# Designing a minibinder for a Lactobacillaceae acyl carrier protein

The target is an acyl carrier protein from Lactobacillaceae.

Target sequence: MTKQEIFDKISKIIEDRFEVSKDKITNDLNFRTDLDADSIDFVEFIMELEDTFGAEISDDDAEKLTTIGQVVDYIYDHQEKTD

Starting binder sequence: SSEKAKRRFRRIVKFLFFDIKDILKDVLDDEDLKKLVELKEKLKDEPDEENFEEFVDELRKLAEKADPEESRLVRKLIDRLRDFFRRFKEEENN

A model of the two together, with the target as the first chain:
Amino acid sequence: MTKQEIFDKISKIIEDRFEVSKDKITNDLNFRTDLDADSIDFVEFIMELEDTFGAEISDDDAEKLTTIGQVVDYIYDHQEKTD
Amino acid sequence: SSEKAKRRFRRIVKFLFFDIKDILKDVLDDEDLKKLVELKEKLKDEPDEENFEEFVDELRKLAEKADPEESRLVRKLIDRLRDFFRRFKEEENN
């Protein structure tokens, strides 16, 4: 998947989970501070990312992911390349 | 399904503990932190009602030492954790 395809999927998840309009969803959006999300919201978001992309995101890596752009880059870098 | 529910609960406890520790940093001495870590790990290892209530009771006790805003934030997190724990137990039983 391309970074744009990954971003589009993540944006849909955020729009649905946090009821945020697409216009406010950018790579710089910090889902811990900009979305008024607590630890429960964060874990549920991370686990939905794992389900959506068929990934396993360690707790140590999850601690480091604070923006949508970081998540896009993480998924892009850790995806299986099946062309 | 039960394994995924347990994994989700353990992750929630871990990340919620980081938030609580930061909120209460000025009221937690080394002894309080050690006890809270023990209760957190016990709850993660065996997420039953007894261990849940022990963890929550200790959080409430510590929150009473904090200023009003910090206390409010911790109590809000406790309420959310209790709601999640109930859903987790329902999912685990199904």

Every structure and binding outcome here comes from prediction, not measurement.

## Round 1: R11E, L16Y, F84M

Binder R11 forms salt bridges with target E50 and D59, hydrogen-bonds to the I57 backbone and rests against V43. Binder L16 and F84 only graze target S39 and E44, respectively.

It seems that these substitutions are highly unfavorable to predicted binding. No reliable complex emerges. Placing a negative charge between two target carboxylates is the likeliest cause, though it is not tested alone.

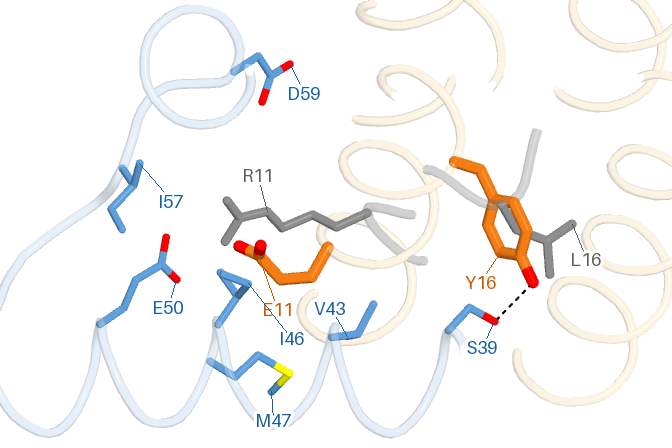
R11E and L16Y near target S39, E50 and D59, with old side chains gray, new ones orange and target residues blue. Throughout, dashed lines are the polar contacts of just the one model drawn; only those that persist from model to model count as bonds in the text.

## Round 2: I12L, R80Q, F84Y

Binder I12 sits against target I40 and V43, while binder R80 pairs with target D38 and D41 and leans on I40. Binder F84 brushes target E44.

What this trio produces is much weaker predicted binding. The binder has no dependable placement, perhaps because neutral glutamine cannot replace arginine's salt bridges.

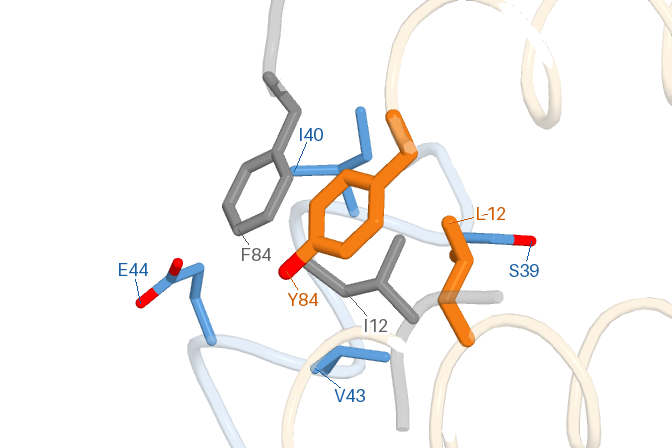
I12L and F84Y beside target I40, V43 and E44.

## Round 3: I12M, D19V, L77Q

Binder I12 covers target I40 and V43, binder D19 hydrogen-bonds to target S39, and binder L77 lies against target D38.

The predicted binding outlook is strongly negative. With no trustworthy structure, blame cannot be assigned, although valine's side chain cannot make aspartate's hydrogen bond.

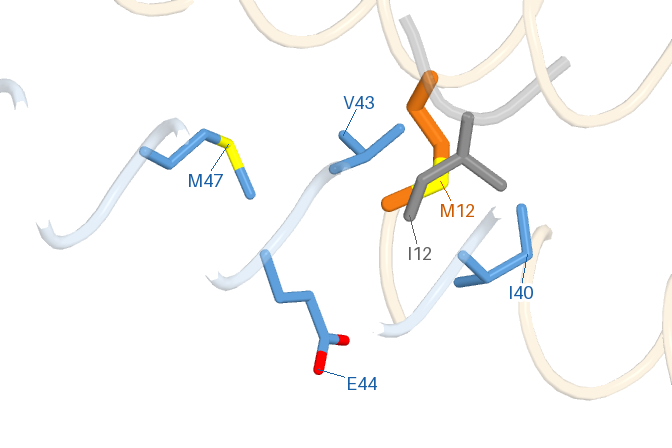
I12M among target I40, V43, E44 and M47.

## Round 4: D19W

This round changes only binder D19, the hydrogen-bond partner of target S39.

Variant D19W behaves as a compromised binder in the prediction. Tryptophan lies against target D38 and S39 but loses the hydrogen bond, suggesting that this spot values an acceptor over bulk.

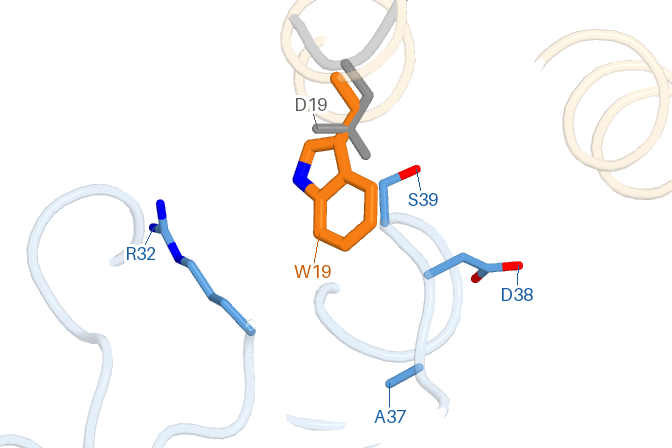
D19W beside target D38 and S39.

## Round 5: R7N, K14P, F15V

Binder R7 and K14 form salt bridges with target E50 and D59, respectively. Binder F15 nestles among target F42, V43, D59 and E63, and its backbone hydrogen-bonds to S39.

If these substitutions are applied, binding is expected to go down. The resulting pose is uncertain. Two positive charges and an aromatic ring disappear together, and proline probably disrupts the binder's first helix.

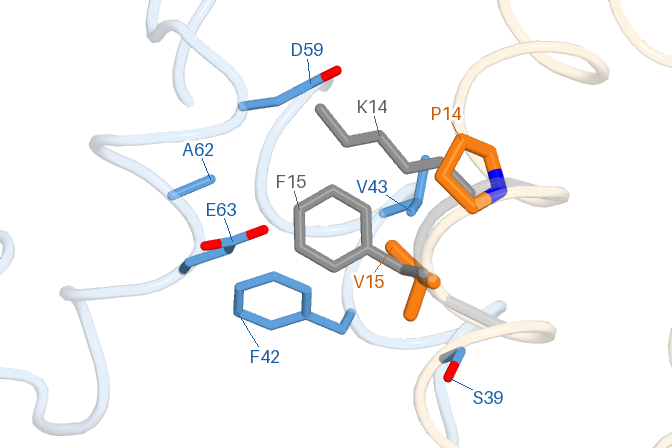
F15V and K14P, laid onto the earlier design's pose, near target F42, V43, D59 and E63.

## Round 6: K14H

Binder K14 touches target D59 and pairs with its charge.

Introduce K14H and what you get is essentially no shift in predicted binding. Histidine still touches target D59 and adds a hydrogen bond to E63, which may offset the lost salt bridge. The starting design remains the incumbent.

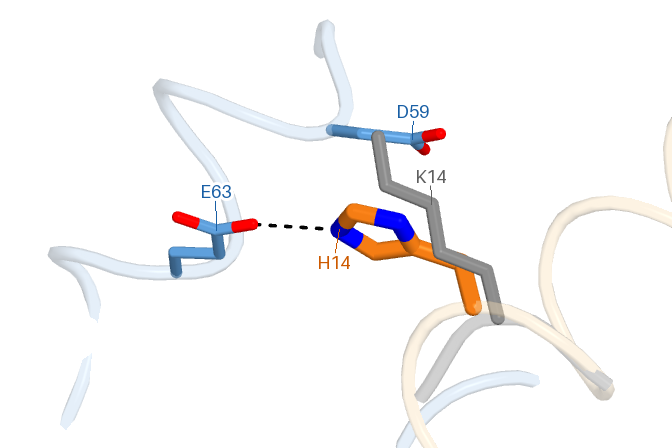
K14H with target D59 and E63.

## Round 7: K4F, L77K, R80L

Binder K4 rests on target M47 and pairs with D51. Binder L77 meets target D38, and binder R80 engages target D38, I40 and D41.

It seems that this combination sharply undermines predicted binding. No credible pose is found, plausibly because two nonpolar residues replace partners of the target's aspartates.

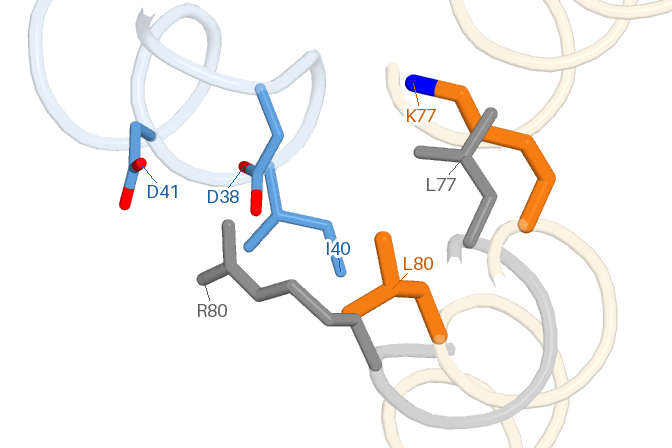
R80L and L77K near target D38, I40 and D41.

## Round 8: L81F

Binder L81, on the fourth helix, makes only glancing contact with target I40.

What L81F produces is tighter predicted binding, and the variant becomes the incumbent. Phenylalanine also just skims target I40, so the contacts do not explain the gain.

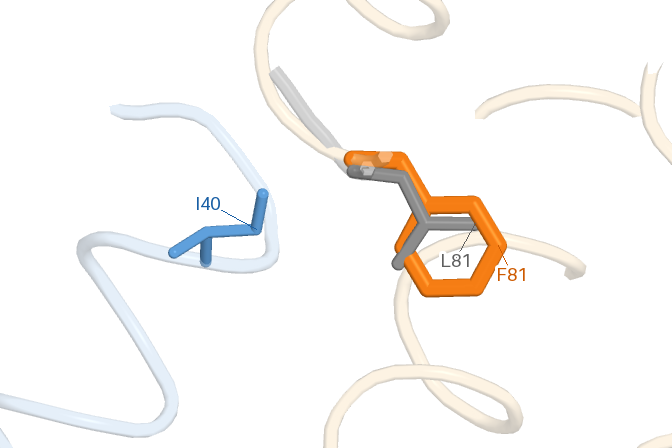
L81F beside target I40.

## Round 9: K4L, R7Y, F81Y

Binder K4 touches target M47 and pairs with D51, binder R7 pairs with target E50, and binder F81 skims target I40.

The predicted binding outlook is negative. Binder L4 grazes target M47 and binder Y7 leans on it. Binder Y81 hydrogen-bonds to target S39 and joins binder F84 against target I40. These additions apparently fail to repay two lost salt bridges.

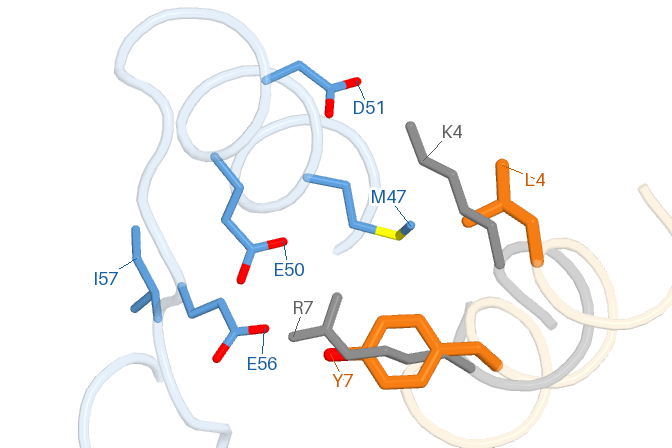
R7Y and K4L near target M47, E50 and D51.

## Round 10: K4M, R8H, F18M

Binder K4 and R8 both touch target M47, with K4 also pairing with target D51. Binder F18 brushes target E63.

The variant is modelled as a poorer binder than the incumbent. Binder H8 stays against target M47, but neither new methionine holds a lasting contact, and binder K14 loses its salt bridge to target D59. Weaker pairing with the target's acids may be responsible.

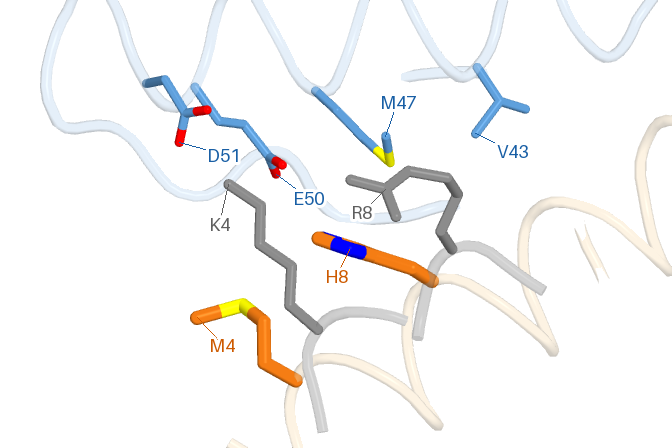
R8H and K4M near target V43, M47 and D51.

## Round 11: R8Y, D19E, F84V

Binder R8 lies against target M47, and binder D19 hydrogen-bonds to both the side chain and backbone of target S39. Binder F84 has no persistent partner.

If these substitutions are applied, binding is expected to go up, and all three are carried forward. Binder Y8 keeps target M47 and adds contact and a hydrogen bond with E44. The longer binder E19 preserves both bonds to target S39 while reaching D38, and binder V84 settles against target I40. Any of these could contribute.

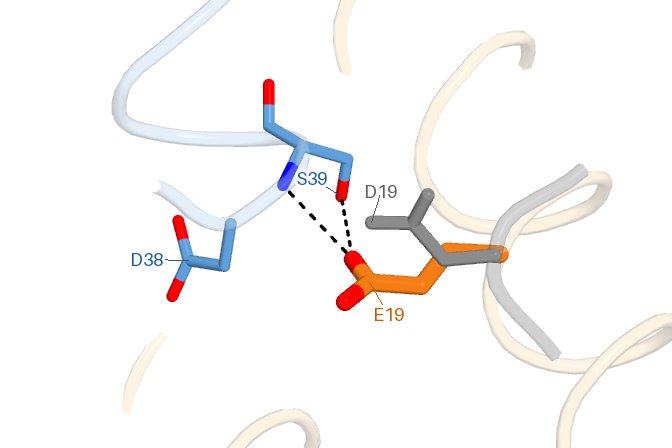
D19E with target D38 and S39.

## Round 12: F15R, L77H, R80N

Binder F15 sits among target F42, V43, D59 and E63. Binder L77 touches target D38, while binder R80 engages target D38, I40 and D41.

Introduce this trio and what you get is a steep decline in predicted binding. No convincing complex forms. Arginine probably suits the nonpolar target F42 and V43 poorly, and asparagine cannot form salt bridges.

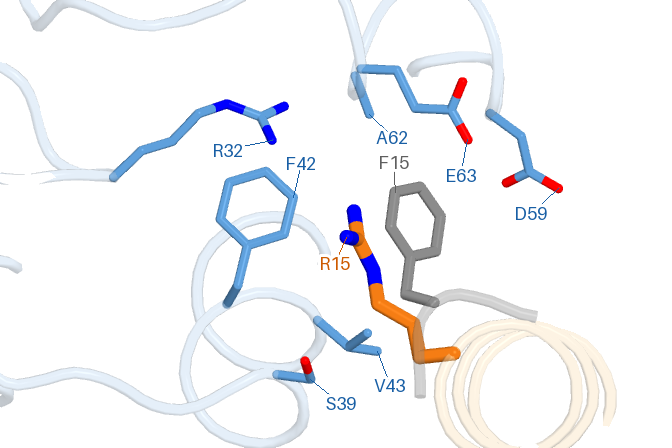
F15R near target F42, V43, D59 and E63.

## Round 13: R7L, F15V, L16K

Binder R7 pairs with target E50, binder F15 spans target F42, V43, D59 and E63, and binder L16 grazes target S39.

It seems that these substitutions are very damaging to predicted binding. Binder L7 meets target M47 and binder K16 meets target I40, but the E50 salt bridge from position 7 is gone. Binder V15 reaches only target S39 and V43, and binder K14 and E19 shed contacts. Valine may be too small to seat this stretch of helix.

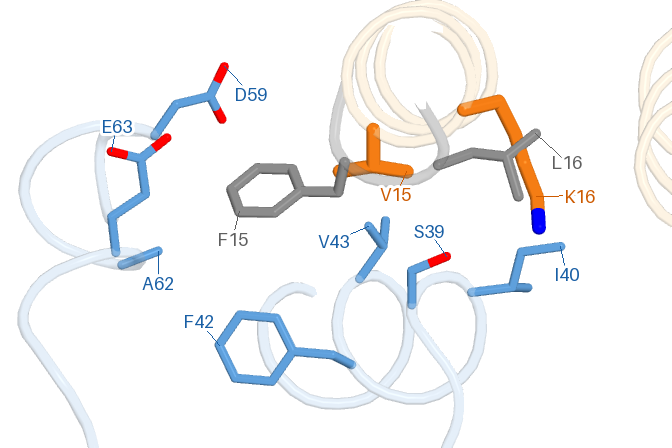
F15V and L16K near target S39, I40, F42 and V43.

## Round 14: K4Y, I12V, F18L

Binder K4 now contributes only its salt bridge to target D51. Binder I12 touches target I40 and V43, and binder F18 brushes target E63.

What this set produces is tighter predicted binding, making it the incumbent. Binder Y4 lays its ring against target M47 and hydrogen-bonds to D51, plausibly suiting both a greasy and an acidic neighbor. Binder V12 keeps only target V43, and binder L18 settles against target E63. Binder K14 gains a salt bridge to target D60, while binder R87 loses one to target E44. No single substitution can be credited.

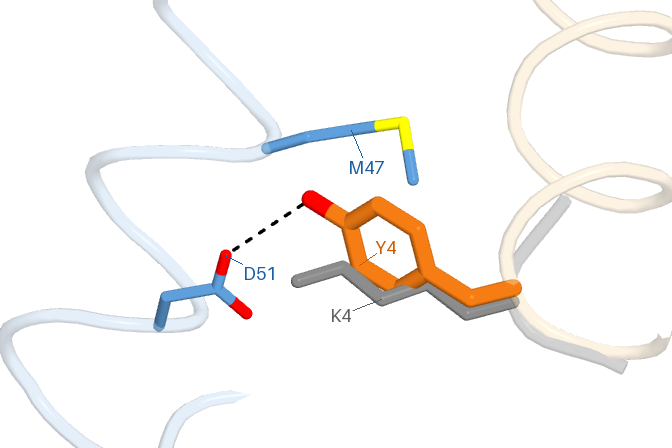
K4Y with target M47 and D51.

## Round 15: Y4F, R80F, F81Y

Binder Y4 engages target M47 and D51. Binder R80 pairs with target D38 and D41 and touches I40, which binder F81 skims.

The predicted binding outlook is decidedly negative. Binder F80 retains only target I40, while binder F4 and Y81 make no stable contact. The pose moves: binder R11 picks up target D51, but binder R7 loses target E50 and binder Y8 loses target V43 and its hydrogen bond to E44. The removed polar bonds may have held the helices in register.

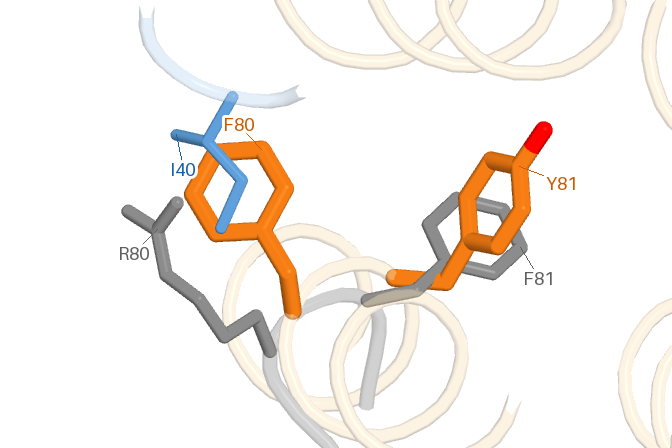
R80F and F81Y near target I40, with the old binder laid onto the new pose.

## Round 16: Y4F, K14Q, F81Y

Binder Y4 touches target M47 and hydrogen-bonds to D51. Binder K14 touches target D59 and pairs with D60, and binder F81 skims target I40.

The variant behaves as a severely compromised binder in the model. Binder F4 keeps target M47 but has no hydroxyl for D51, and binder Q14 and Y81 only brush target E63 and I40, respectively. Unlike histidine earlier, glutamine supplies no replacement hydrogen bond, which may contribute.

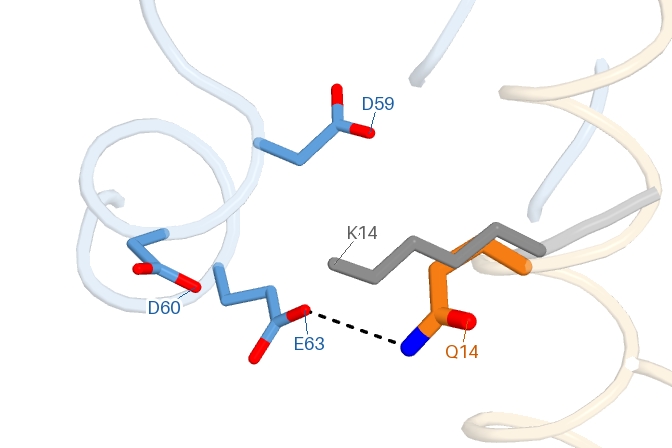
K14Q near target D59, D60 and E63.

## Round 17: Y4I, F15Y, F81E

Binder Y4 engages target M47 and D51, binder F15 occupies the site around target F42 and V43, and binder F81 skims target I40.

If these substitutions are applied, binding is expected to fall sharply. Binder Y15 keeps most of phenylalanine's contacts and hydrogen-bonds to the backbone of target D59. However, binder I4 only grazes target M47, and binder K14 loses target D60. Binder E81, still skimming target I40, brings negative charge toward an acidic protein. The cause may therefore lie outside position 15.

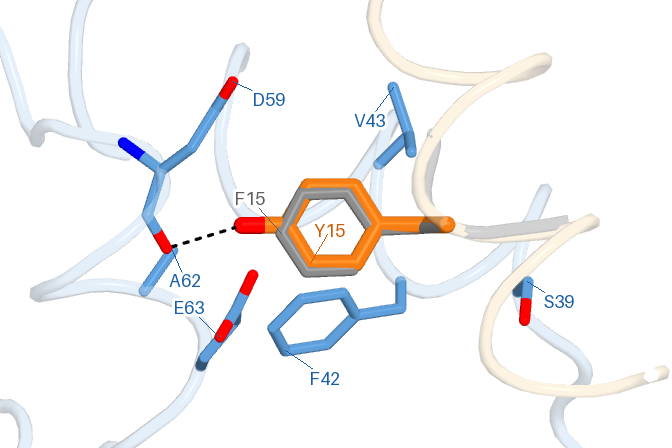
F15Y among target F42, V43, D59 and E63.

## Round 18: F15I

Only binder F15 changes, the ring that touches target F42, V43, D59 and E63.

Introduce F15I and what you get is a large drop in predicted binding. Isoleucine touches target S39, F42 and V43 but no longer reaches D59 or E63, and binder V12 gains target I40. Hydrophobicity alone appears insufficient, and the ring's flat shape and reach probably matter.

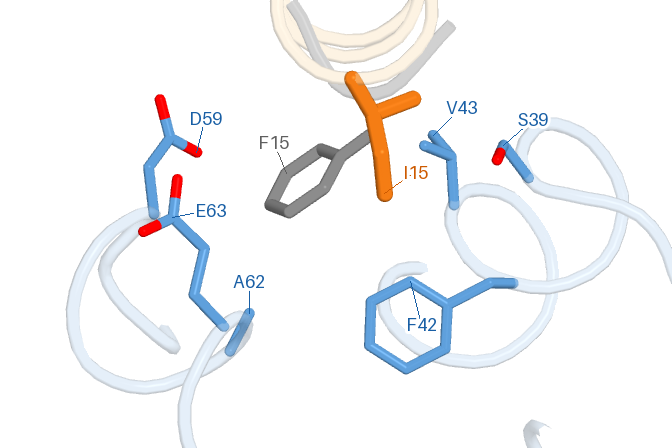
F15I among target S39, F42, V43, D59 and E63.

## Round 19: Y4M, R11H, R80T

Binder Y4 engages target M47 and D51. Binder R11 pairs with target E50 and D59, bonds to the I57 backbone and touches V43 and M47. Binder R80 engages target D38, I40 and D41.

It seems that this trio is very unfavorable to predicted binding. The pose shifts, leaving binder M4 without a steady partner and binder T80 with only target I40. Binder H11 touches target M47 and hydrogen-bonds to E50. Binder R7 gains a salt bridge to target D51, but this probably cannot replace what both arginines supplied.

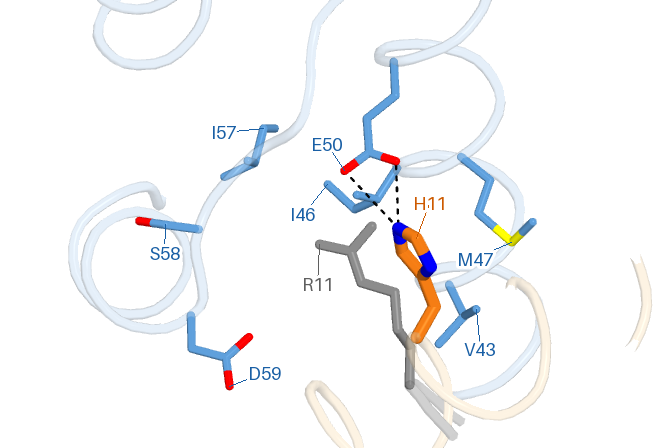
R11H near target M47, E50, I57 and D59.

## What the predictions favor

The best design comes from round 14 and carries K4Y, R8Y, I12V, F18L, D19E, L81F and F84V. Its interface is confidently modelled, and its predicted binding is far better than the start's.

Final binder sequence: SSEYAKRYFRRVVKFLFLEIKDILKDVLDDEDLKKLVELKEKLKDEPDEENFEEFVDELRKLAEKADPEESRLVRKLIDRFRDVFRRFKEEENN

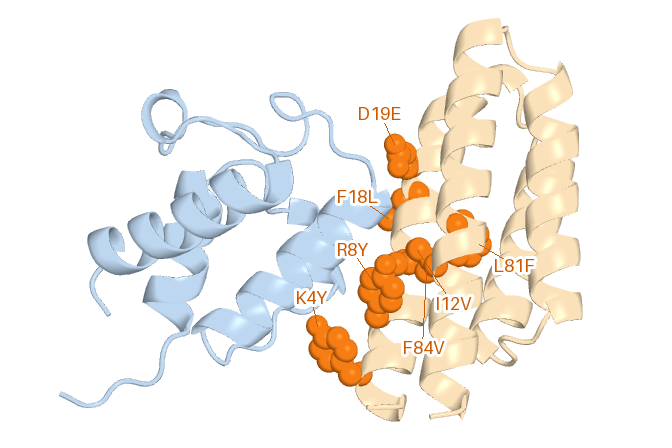
The final complex, with the target pale blue, the binder pale orange and side chains that differ from the start as orange spheres.

The target offers a nonpolar strip, I40, F42, V43 and M47, bordered by acidic residues. The predictions favor covering that strip with the binder's first and fourth helices. Phenylalanine at binder position 15 has the clearest support, with smaller nonpolar residues at 12, 16 and 84 around it. Phenylalanine at 81 also helps, for reasons the contacts leave open.

Along the border, they favor binder arginines at 7 for target E50, at 11 for target E50 and D59, and at 80 for target D38 and D41, although these are only ever replaced in combinations. Binder tyrosines at 4 and 8 cover target M47 while hydrogen-bonding to D51 and E44. Binder position 19 suits a carboxylate facing target S39, and position 14 a lysine or histidine that can bond to a nearby acid.

The predictions argue against shrinking binder F15, trading the hydrogen bond at 19 for bulk, removing the interface arginines, or placing new negative charge opposite the target's carboxylates.